The target is the Knr4/Smi1-like domain-containing protein from Adhaeretor mobilis.

Target sequence: MGLMGLKSTHVSKSAVYPSIPTQYKVFVNERGLFEGFTSGRPGYIRLWALENIMEFNADLSVDELAPGYIAFAGNGAGEVAAFDGTGAVFMLPMIGMEAQYADPIASSFSELAGRFKYSRRPSVVMRVWRQFKFLFHPLRK

Starting minibinder sequence: SKKRKRRKKLLKEIRKLQKFSKKGKFNIDNLKKLVKALKEFDPDFDVDVDDIDDIDDIDKLIKGLEKIKDKFNPHFIDNLIKFLKRIKKR

In silico complex, binder last:
Amino acid sequence: MGLMGLKSTHVSKSAVYPSIPTQYKVFVNERGLFEGFTSGRPGYIRLWALENIMEFNADLSVDELAPGYIAFAGNGAGEVAAFDGTGAVFMLPMIGMEAQYADPIASSFSELAGRFKYSRRPSVVMRVWRQFKFLFHPLRK
Amino acid sequence: SKKRKRRKKLLKEIRKLQKFSKKGKFNIDNLKKLVKALKEFDPDFDVDVDDIDDIDDIDKLIKGLEKIKDKFNPHFIDNLIKFLKRIKKR
Repeated sequence: MGLMGLKSTHVSKSAVYPSIPTQYKVFVNERGLFEGFTSGRPGYIRLWALENIMEFNADLSVDELAPGYIAFAGNGAGEVAAFDGTGAVFMLPMIGMEAQYADPIASSFSELAGRFKYSRRPSVVMRVWRQFKFLFHPLRK
Repeated sequence: SKKRKRRKKLLKEIRKLQKFSKKGKFNIDNLKKLVKALKEFDPDFDVDVDDIDDIDDIDKLIKGLEKIKDKFNPHFIDNLIKFLKRIKKR
């Protein structure tokens, strides 16, 4: 019932976002979208598909609220991971988002991706995390 | 669906409040609109719009949010409360 797919009905804005790093594009194309735990920060991450990034940033008003950032992933706990203009990775709160609250967590996507914990099979922990509410699903419990 | 539309409206009002707060243009009408959107989204949200007259009445909104917290994603409600407390201190 609490679906993530907020439909954008707005005309495309002339929003200014940093470029999505090539490292991210290559990773997603070659390894797919990671969702899972990390060693160190952010602790858990769900990457966004390239075709959804602009819509999600528009839905969050990232260009206005935290100029200089482009969000690319969520942590399942009300924060998004975002690139700045150099490709460094920061956490931003979804509610009360401002650039001054951007908290650095990695110098590049490759550094962040080195923290991803892959599993050969689903675990009990992975099932618990799949039940976690993510962006825009306030009614799911 | 109606539930999806109500969620979208609530998120839109939160975004408006964030934008006004960032620009220093917050006023009590923005808070009243958020209260109305919350009541539409969850009728059990028990804050009366007419009881919201100034910034100190944010405490009433926070209290109402805590009562419905278990019905929502707890991170969503906790983050909204945190934001509202930040607005009050400005």

All structures and binding effects described here are computed predictions, not measurements.

## Candidate 1: K8F/F41W/R90I

K8F/F41W/R90I comes out far behind the starting design in the prediction. In the starting binder, K8 has no steady partner, F41 rests against target L139, and R90 forms a salt bridge with target E98. Isoleucine cannot keep that bridge, and tryptophan needs more room than phenylalanine. The variant has no reliable placement on the target, however, so the cause is uncertain. The starting design remains the current lead.

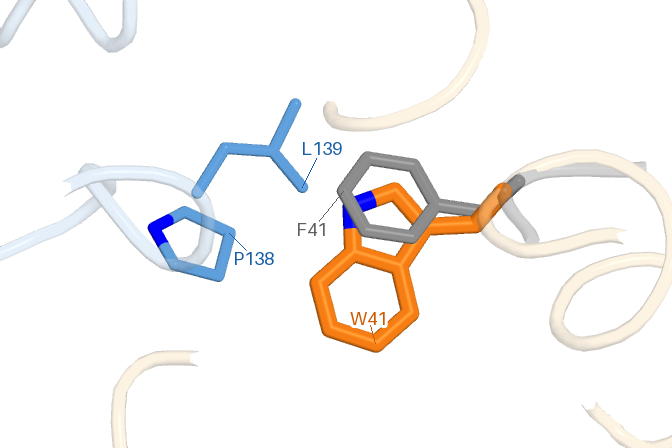
F41W near target P138 and L139, overlaid on the earlier pose, with the old side chain gray, the new one orange and target residues blue. These views use one predicted model apiece and draw its polar contacts as dashes; some don't hold up in repeat predictions, and the text doesn't count them.

## Candidate 2: R7K/R15I/Q18M

With R7K/R15I/Q18M, the binder comes out far ahead in the prediction and becomes the current lead. All three replacements lie in helix 1. I15 touches target L60 as arginine did, but now pairs one nonpolar side chain with another. M18 keeps glutamine's contacts with target L65, I95 and G96 and adds M97.

The pose shifts, K7 loses arginine's contact with target F136, and the binder's R90 lets go of target E98. A better hydrophobic match plausibly outweighs these losses, though no single replacement can take the credit.

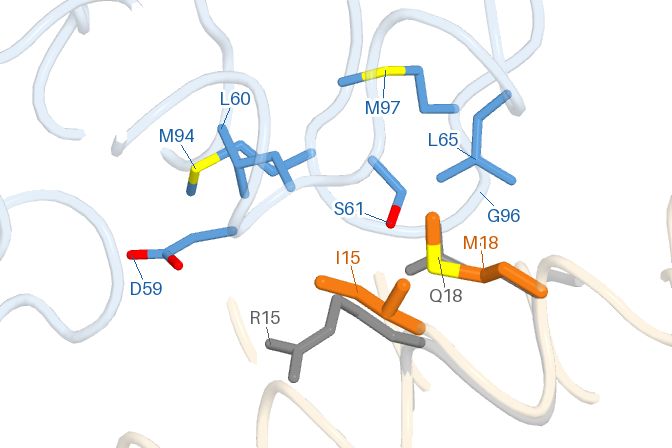
Q18M and R15I among target residues including L60, L65, G96 and M97.

## Candidate 3: F41Y/N73D/F83Y

F41Y/N73D/F83Y comes out ahead in the prediction, and all three replacements are carried forward. Binder position 41 now has no steady target contact with either ring. In a binder loop, N73 only grazed target G76, and D73 has no lasting partner. Y83, in helix 4, adds a hydroxyl while lying against target I95 and G96 as phenylalanine did. Elsewhere, the binder's M18 loses target M97. These contacts do not explain the gain.

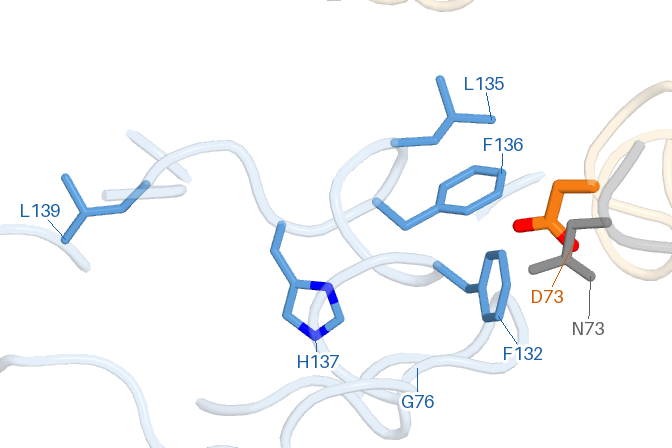
N73D with nearby target residues including G76, F132, L135 and F136.

## Candidate 4: L11M/I28V

The prediction puts L11M/I28V ahead, making it the current lead. In binder helix 1, L11 only brushed target L60 and M94, whereas M11 settles against M94 and I95. Methionine's longer, flexible side chain may reach this hydrophobic loop more easily. Position 28, in binder helix 2, makes no steady target contact before or after. L11M is thus the likelier contributor, although it is not tested alone.

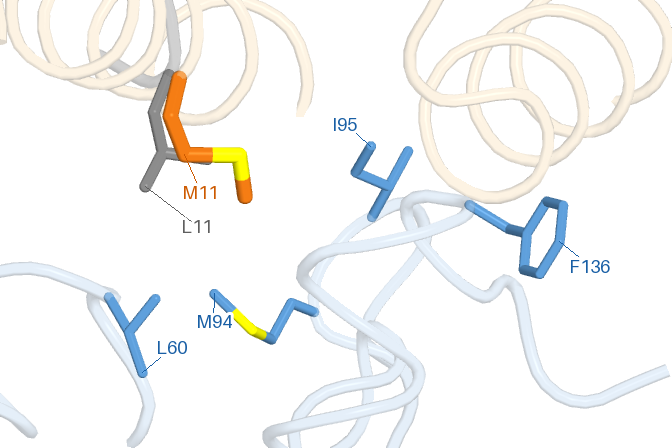
L11M with target L60, M94, I95 and F136.

## Candidate 5: K3R/I68V/I81Q

K3R/I68V/I81Q comes out about level in the prediction, so the current lead stays. These binder positions, in helices 1, 3 and 4 respectively, have no steady target partner with either their old or new side chains. The pose shifts and the binder's K7 picks up target F136, but an extra contact need not bring a predicted benefit.

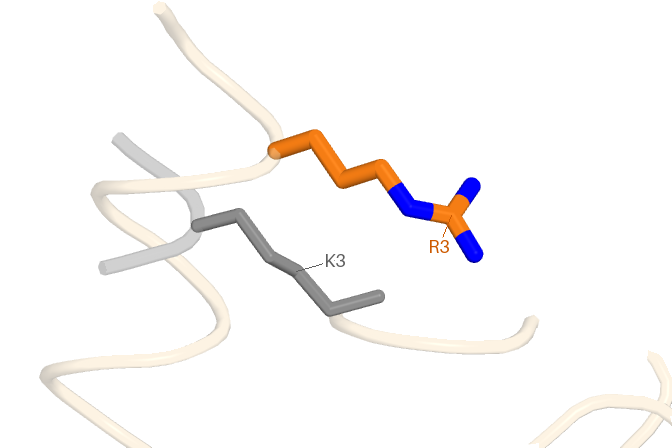
K3R, with no target residue close enough to be drawn.

## Candidate 6: M18R/K22R/K23A

M18R/K22R/K23A falls far behind in the prediction and is set aside. In the current lead, M18 nestles against target L65, I95 and G96, K22 lies along target E64 and L65, and K23 forms a salt bridge with E64. The variant cannot be placed with confidence. Arginine at 18 would bring a charge into a hydrophobic patch, and alanine at 23 removes the bridge, so either could be costly.

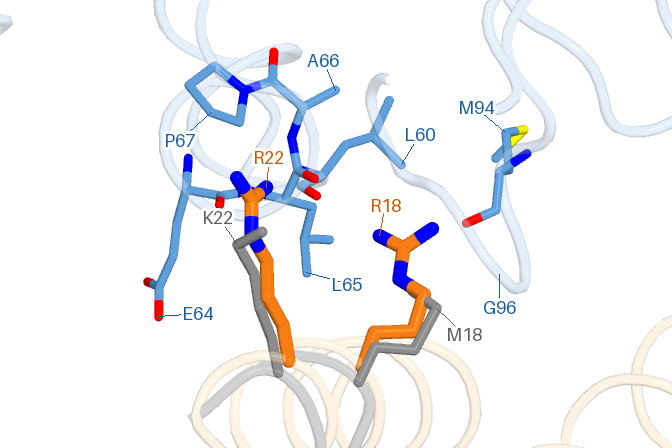
M18R and K22R overlaid on the earlier pose, near target E64, L65, M94 and G96.

## Candidate 7: I15D/K19E

I15D/K19E also lands far behind in the prediction, leaving the lead unchanged. The binder's I15 ordinarily covers target L60, while K19 touches target S61 and E64. No dependable pose emerges with the replacements. Aspartate is a poor partner for leucine, and two new negative charges near the target's D59 and E64 would probably be repelled.

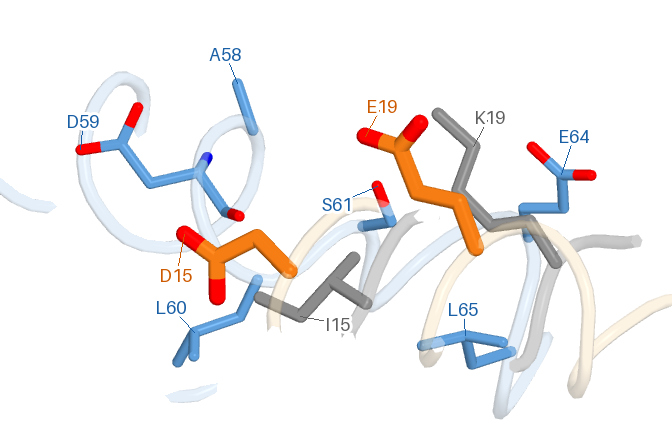
I15D and K19E overlaid on the earlier pose, beside target D59, L60, S61 and E64.

## Candidate 8: M11R/Y83N/R86K

For M11R/Y83N/R86K, the prediction is far behind the current lead, which is retained. All three original side chains meet the same target loop: M11 at M94 and I95, Y83 at I95 and G96, and R86 at G96. The binder's R86 hydrogen-bonds to the G96 backbone, and also leans on target Y101 and forms a salt bridge with target E98.

The variant's placement is unresolved. Lysine keeps the charge but lacks arginine's flat, multi-donor tip, while the other replacements give up nonpolar or aromatic surface. Any of these could contribute.

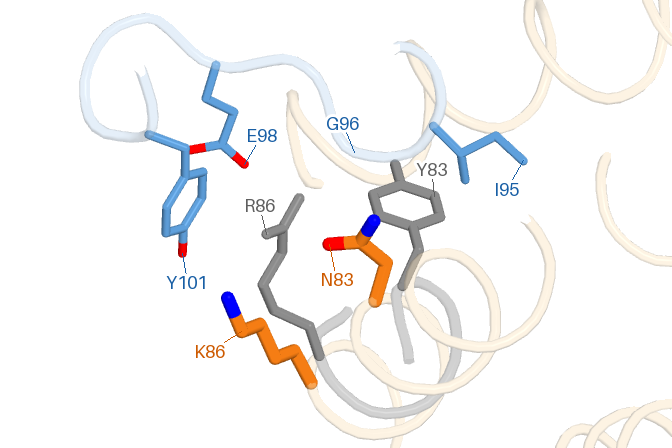
R86K and Y83N overlaid on the earlier pose, with target I95, G96, E98 and Y101.

## Candidate 9: M11L/K19D/F76A

M11L/K19D/F76A comes out far behind in the prediction and is not kept. It has no trustworthy pose, so the explanation rests on the lead's contacts. Restoring leucine at binder position 11 may loosen the hold on target M94 and I95. Aspartate at 19 would face the like charge of target E64, and alanine at 76 removes a helix 4 ring that rests on I95.

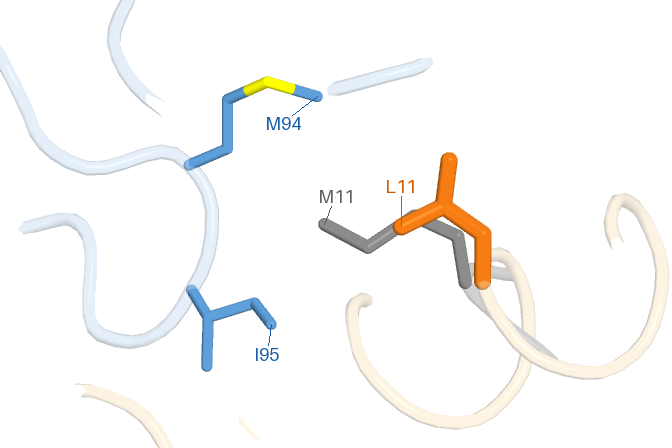
M11L overlaid on the earlier pose, next to target M94 and I95.

## Candidate 10: M11L/K19Y

The prediction leaves M11L/K19Y far behind, and the current lead stands. Here the variant does take up a pose, though a shifted one. The binder's L11 keeps target M94 but loses I95, and Y19 keeps target E64 but loses S61. A new hydrogen bond from binder K22 to the E64 backbone apparently fails to compensate. Tyrosine also removes a positive charge beside that glutamate, which may matter even though the two residues still touch.

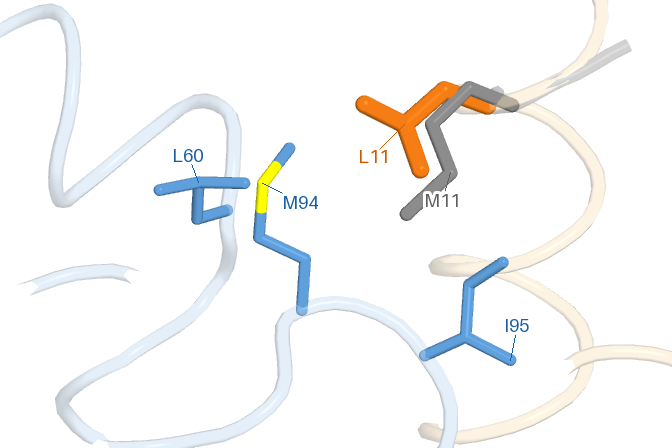
M11L with target L60, M94 and I95.

## Candidate 11: M18L/K19Q

M18L/K19Q trails far behind in the prediction and is dropped. No convincing arrangement with the target is found. Leucine keeps binder position 18 hydrophobic, but its branched shape may fit among target L65, I95 and G96 less well than methionine. Glutamine at 19 stays polar but gives up the charge beside target E64. The two effects cannot be separated.

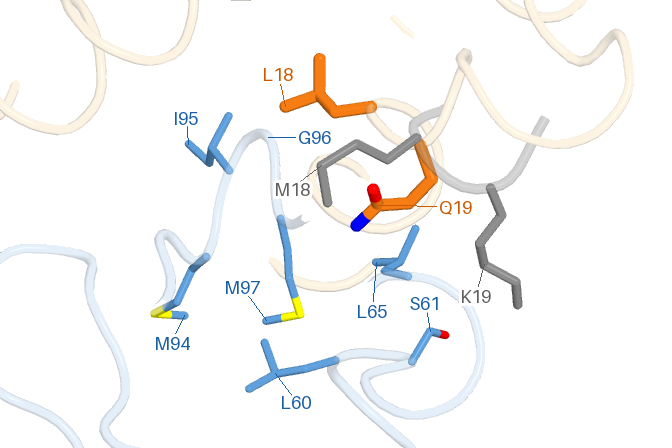
K19Q and M18L overlaid on the earlier pose, near target S61, L65, I95 and G96.

## Candidate 12: I15V/K23R/L80T

With I15V/K23R/L80T, the design comes out far behind in the prediction, so the lead holds. The variant's position on the target is uncertain. Valine shortens the binder side chain that meets target L60, and threonine puts a smaller, more polar group where L80 meets target I95. Arginine at 23 could in principle keep the salt bridge to target E64, making lost hydrophobic packing the more natural guess.

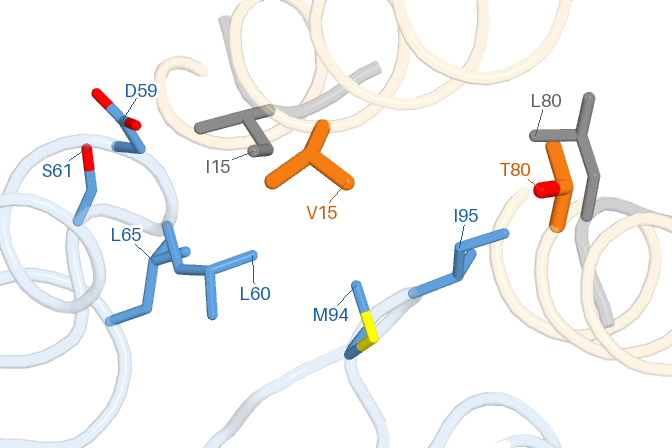
I15V and L80T overlaid on the earlier pose, with target residues including L60, L65 and I95.

## Candidate 13: M18Y/L80N/R86V

M18Y/L80N/R86V ends up far behind in the prediction and is discarded. It yields no reliable pose. Tyrosine may be too bulky for the space the binder's M18 occupies by target L65, I95 and G96, and asparagine at 80 offers target I95 a polar neighbor. Valine at 86 can supply neither arginine's hydrogen bond to target G96 nor its salt bridge to E98.

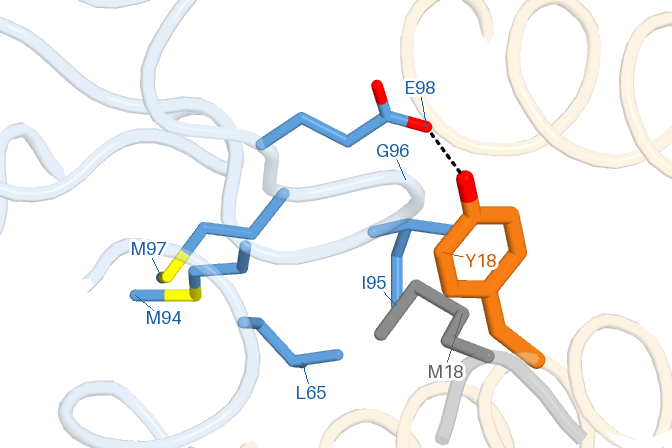
M18Y with target L65 and the loop from M94 to E98.

## Candidate 14: M11R/M18I

The prediction places M11R/M18I far behind, and neither replacement is adopted. Both binder methionines touch target I95 in the current lead, and without them no pose is well supported. Arginine at 11 brings a charge to target M94 and I95. Isoleucine at 18 is nonpolar but branches close to the backbone, so it may lack methionine's reach.

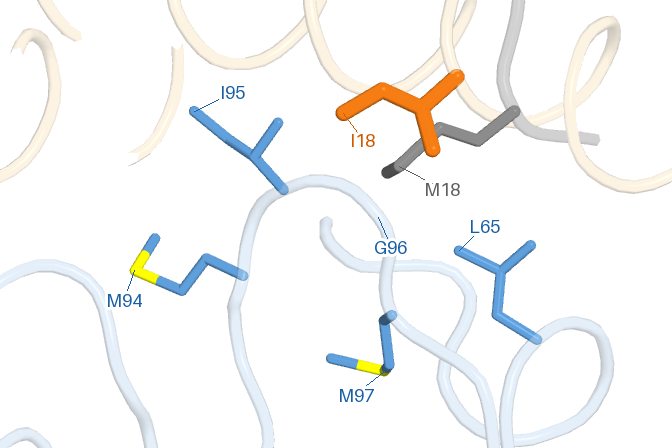
M18I with target L65, M94, I95, G96 and M97.

## Candidate 15: I14L/F76I/R86E

I14L/F76I/R86E comes out far behind in the prediction, and the lead is unchanged. The binder's I14 and F76 touch target I95 from helices 1 and 4, and their replacements preserve hydrophobicity while altering shape. R86E is more drastic, turning the partner of target E98 into a like charge. Repulsion is a reasonable suspect, but with no firm pose the subtler replacements cannot be cleared.

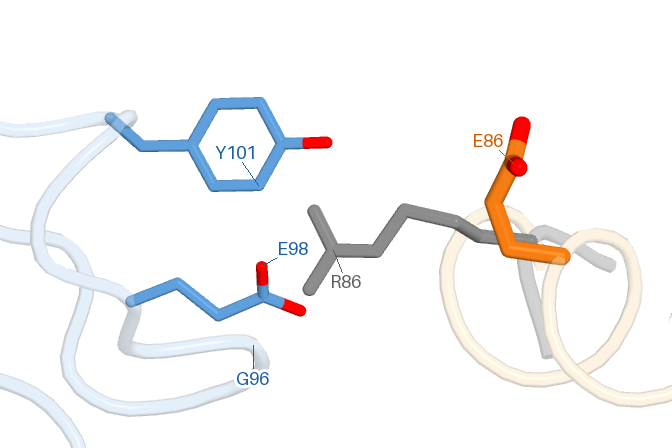
R86E overlaid on the earlier pose, near target G96, E98 and Y101.

## Candidate 16: I14L/I15K

I14L/I15K falls far behind in the prediction and is not carried forward. Its placement is likewise uncertain. Leucine reshapes the binder side chain next to target I95, while lysine puts a charged residue back against target L60. This fits a preference for a nonpolar residue at 15, though I14L may share responsibility.

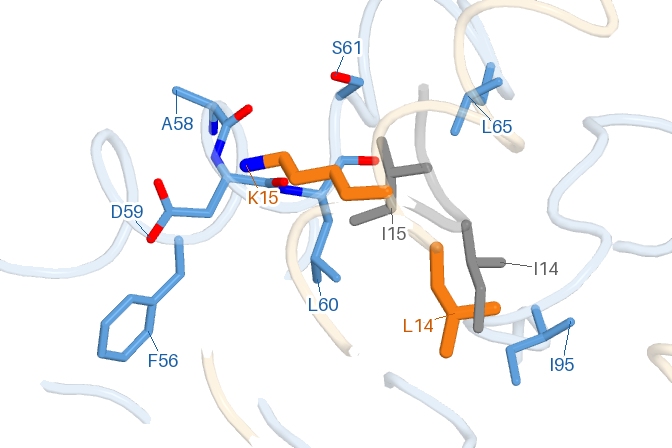
I15K and I14L overlaid on the earlier pose, among target residues including D59, L60, L65 and I95.

## What this target wants from a binder

The best design overall is candidate 4, which carries R7K/L11M/R15I/Q18M/I28V/F41Y/N73D/F83Y. It comes out far ahead of the starting design in the prediction, with a confidently modelled interface.

Final sequence: SKKRKRKKKLMKEIIKLMKFSKKGKFNVDNLKKLVKALKEYDPDFDVDVDDIDDIDDIDKLIKGLEKIKDKFDPHFIDNLIKYLKRIKKR

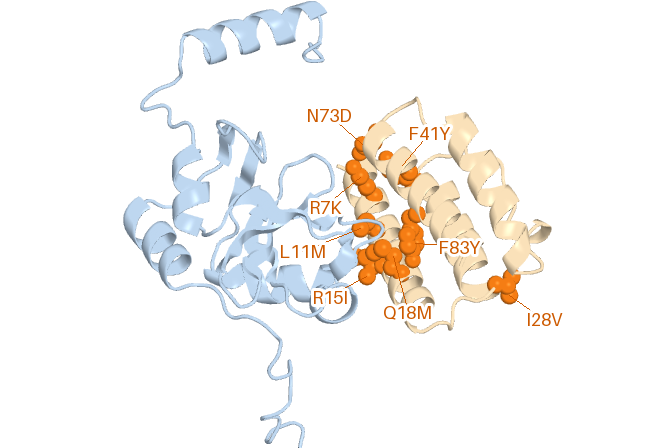
The whole final complex, with the target pale blue, the binder pale orange and side chains that differ from the start as orange spheres.

The predictions favor a hydrophobic center built by binder helices 1 and 4 around target I95. Helix 1 supplies flexible methionines at 11 and 18 and isoleucine at 14, with M18 also reaching target L65 and I15 covering target L60. Helix 4 closes in on I95 with F76, N79, L80 and Y83, mostly large nonpolar or aromatic side chains.

Around this center, they favor long, positively charged side chains. The binder's K19, K22 and K23 flank target E64, while R86 engages the target's G96 backbone, E98 and Y101.

Because replacements came in groups, individual preferences remain inferences. The predictions argue against charges at binder positions 11, 15 and 18, smaller side chains at 76, 80 and 83, and acidic residues at 19 and 86. Even conservative swaps at the interface appear in candidates that fall far behind, so the favored binder seems to need the right shapes as well as a nonpolar center and a positive rim.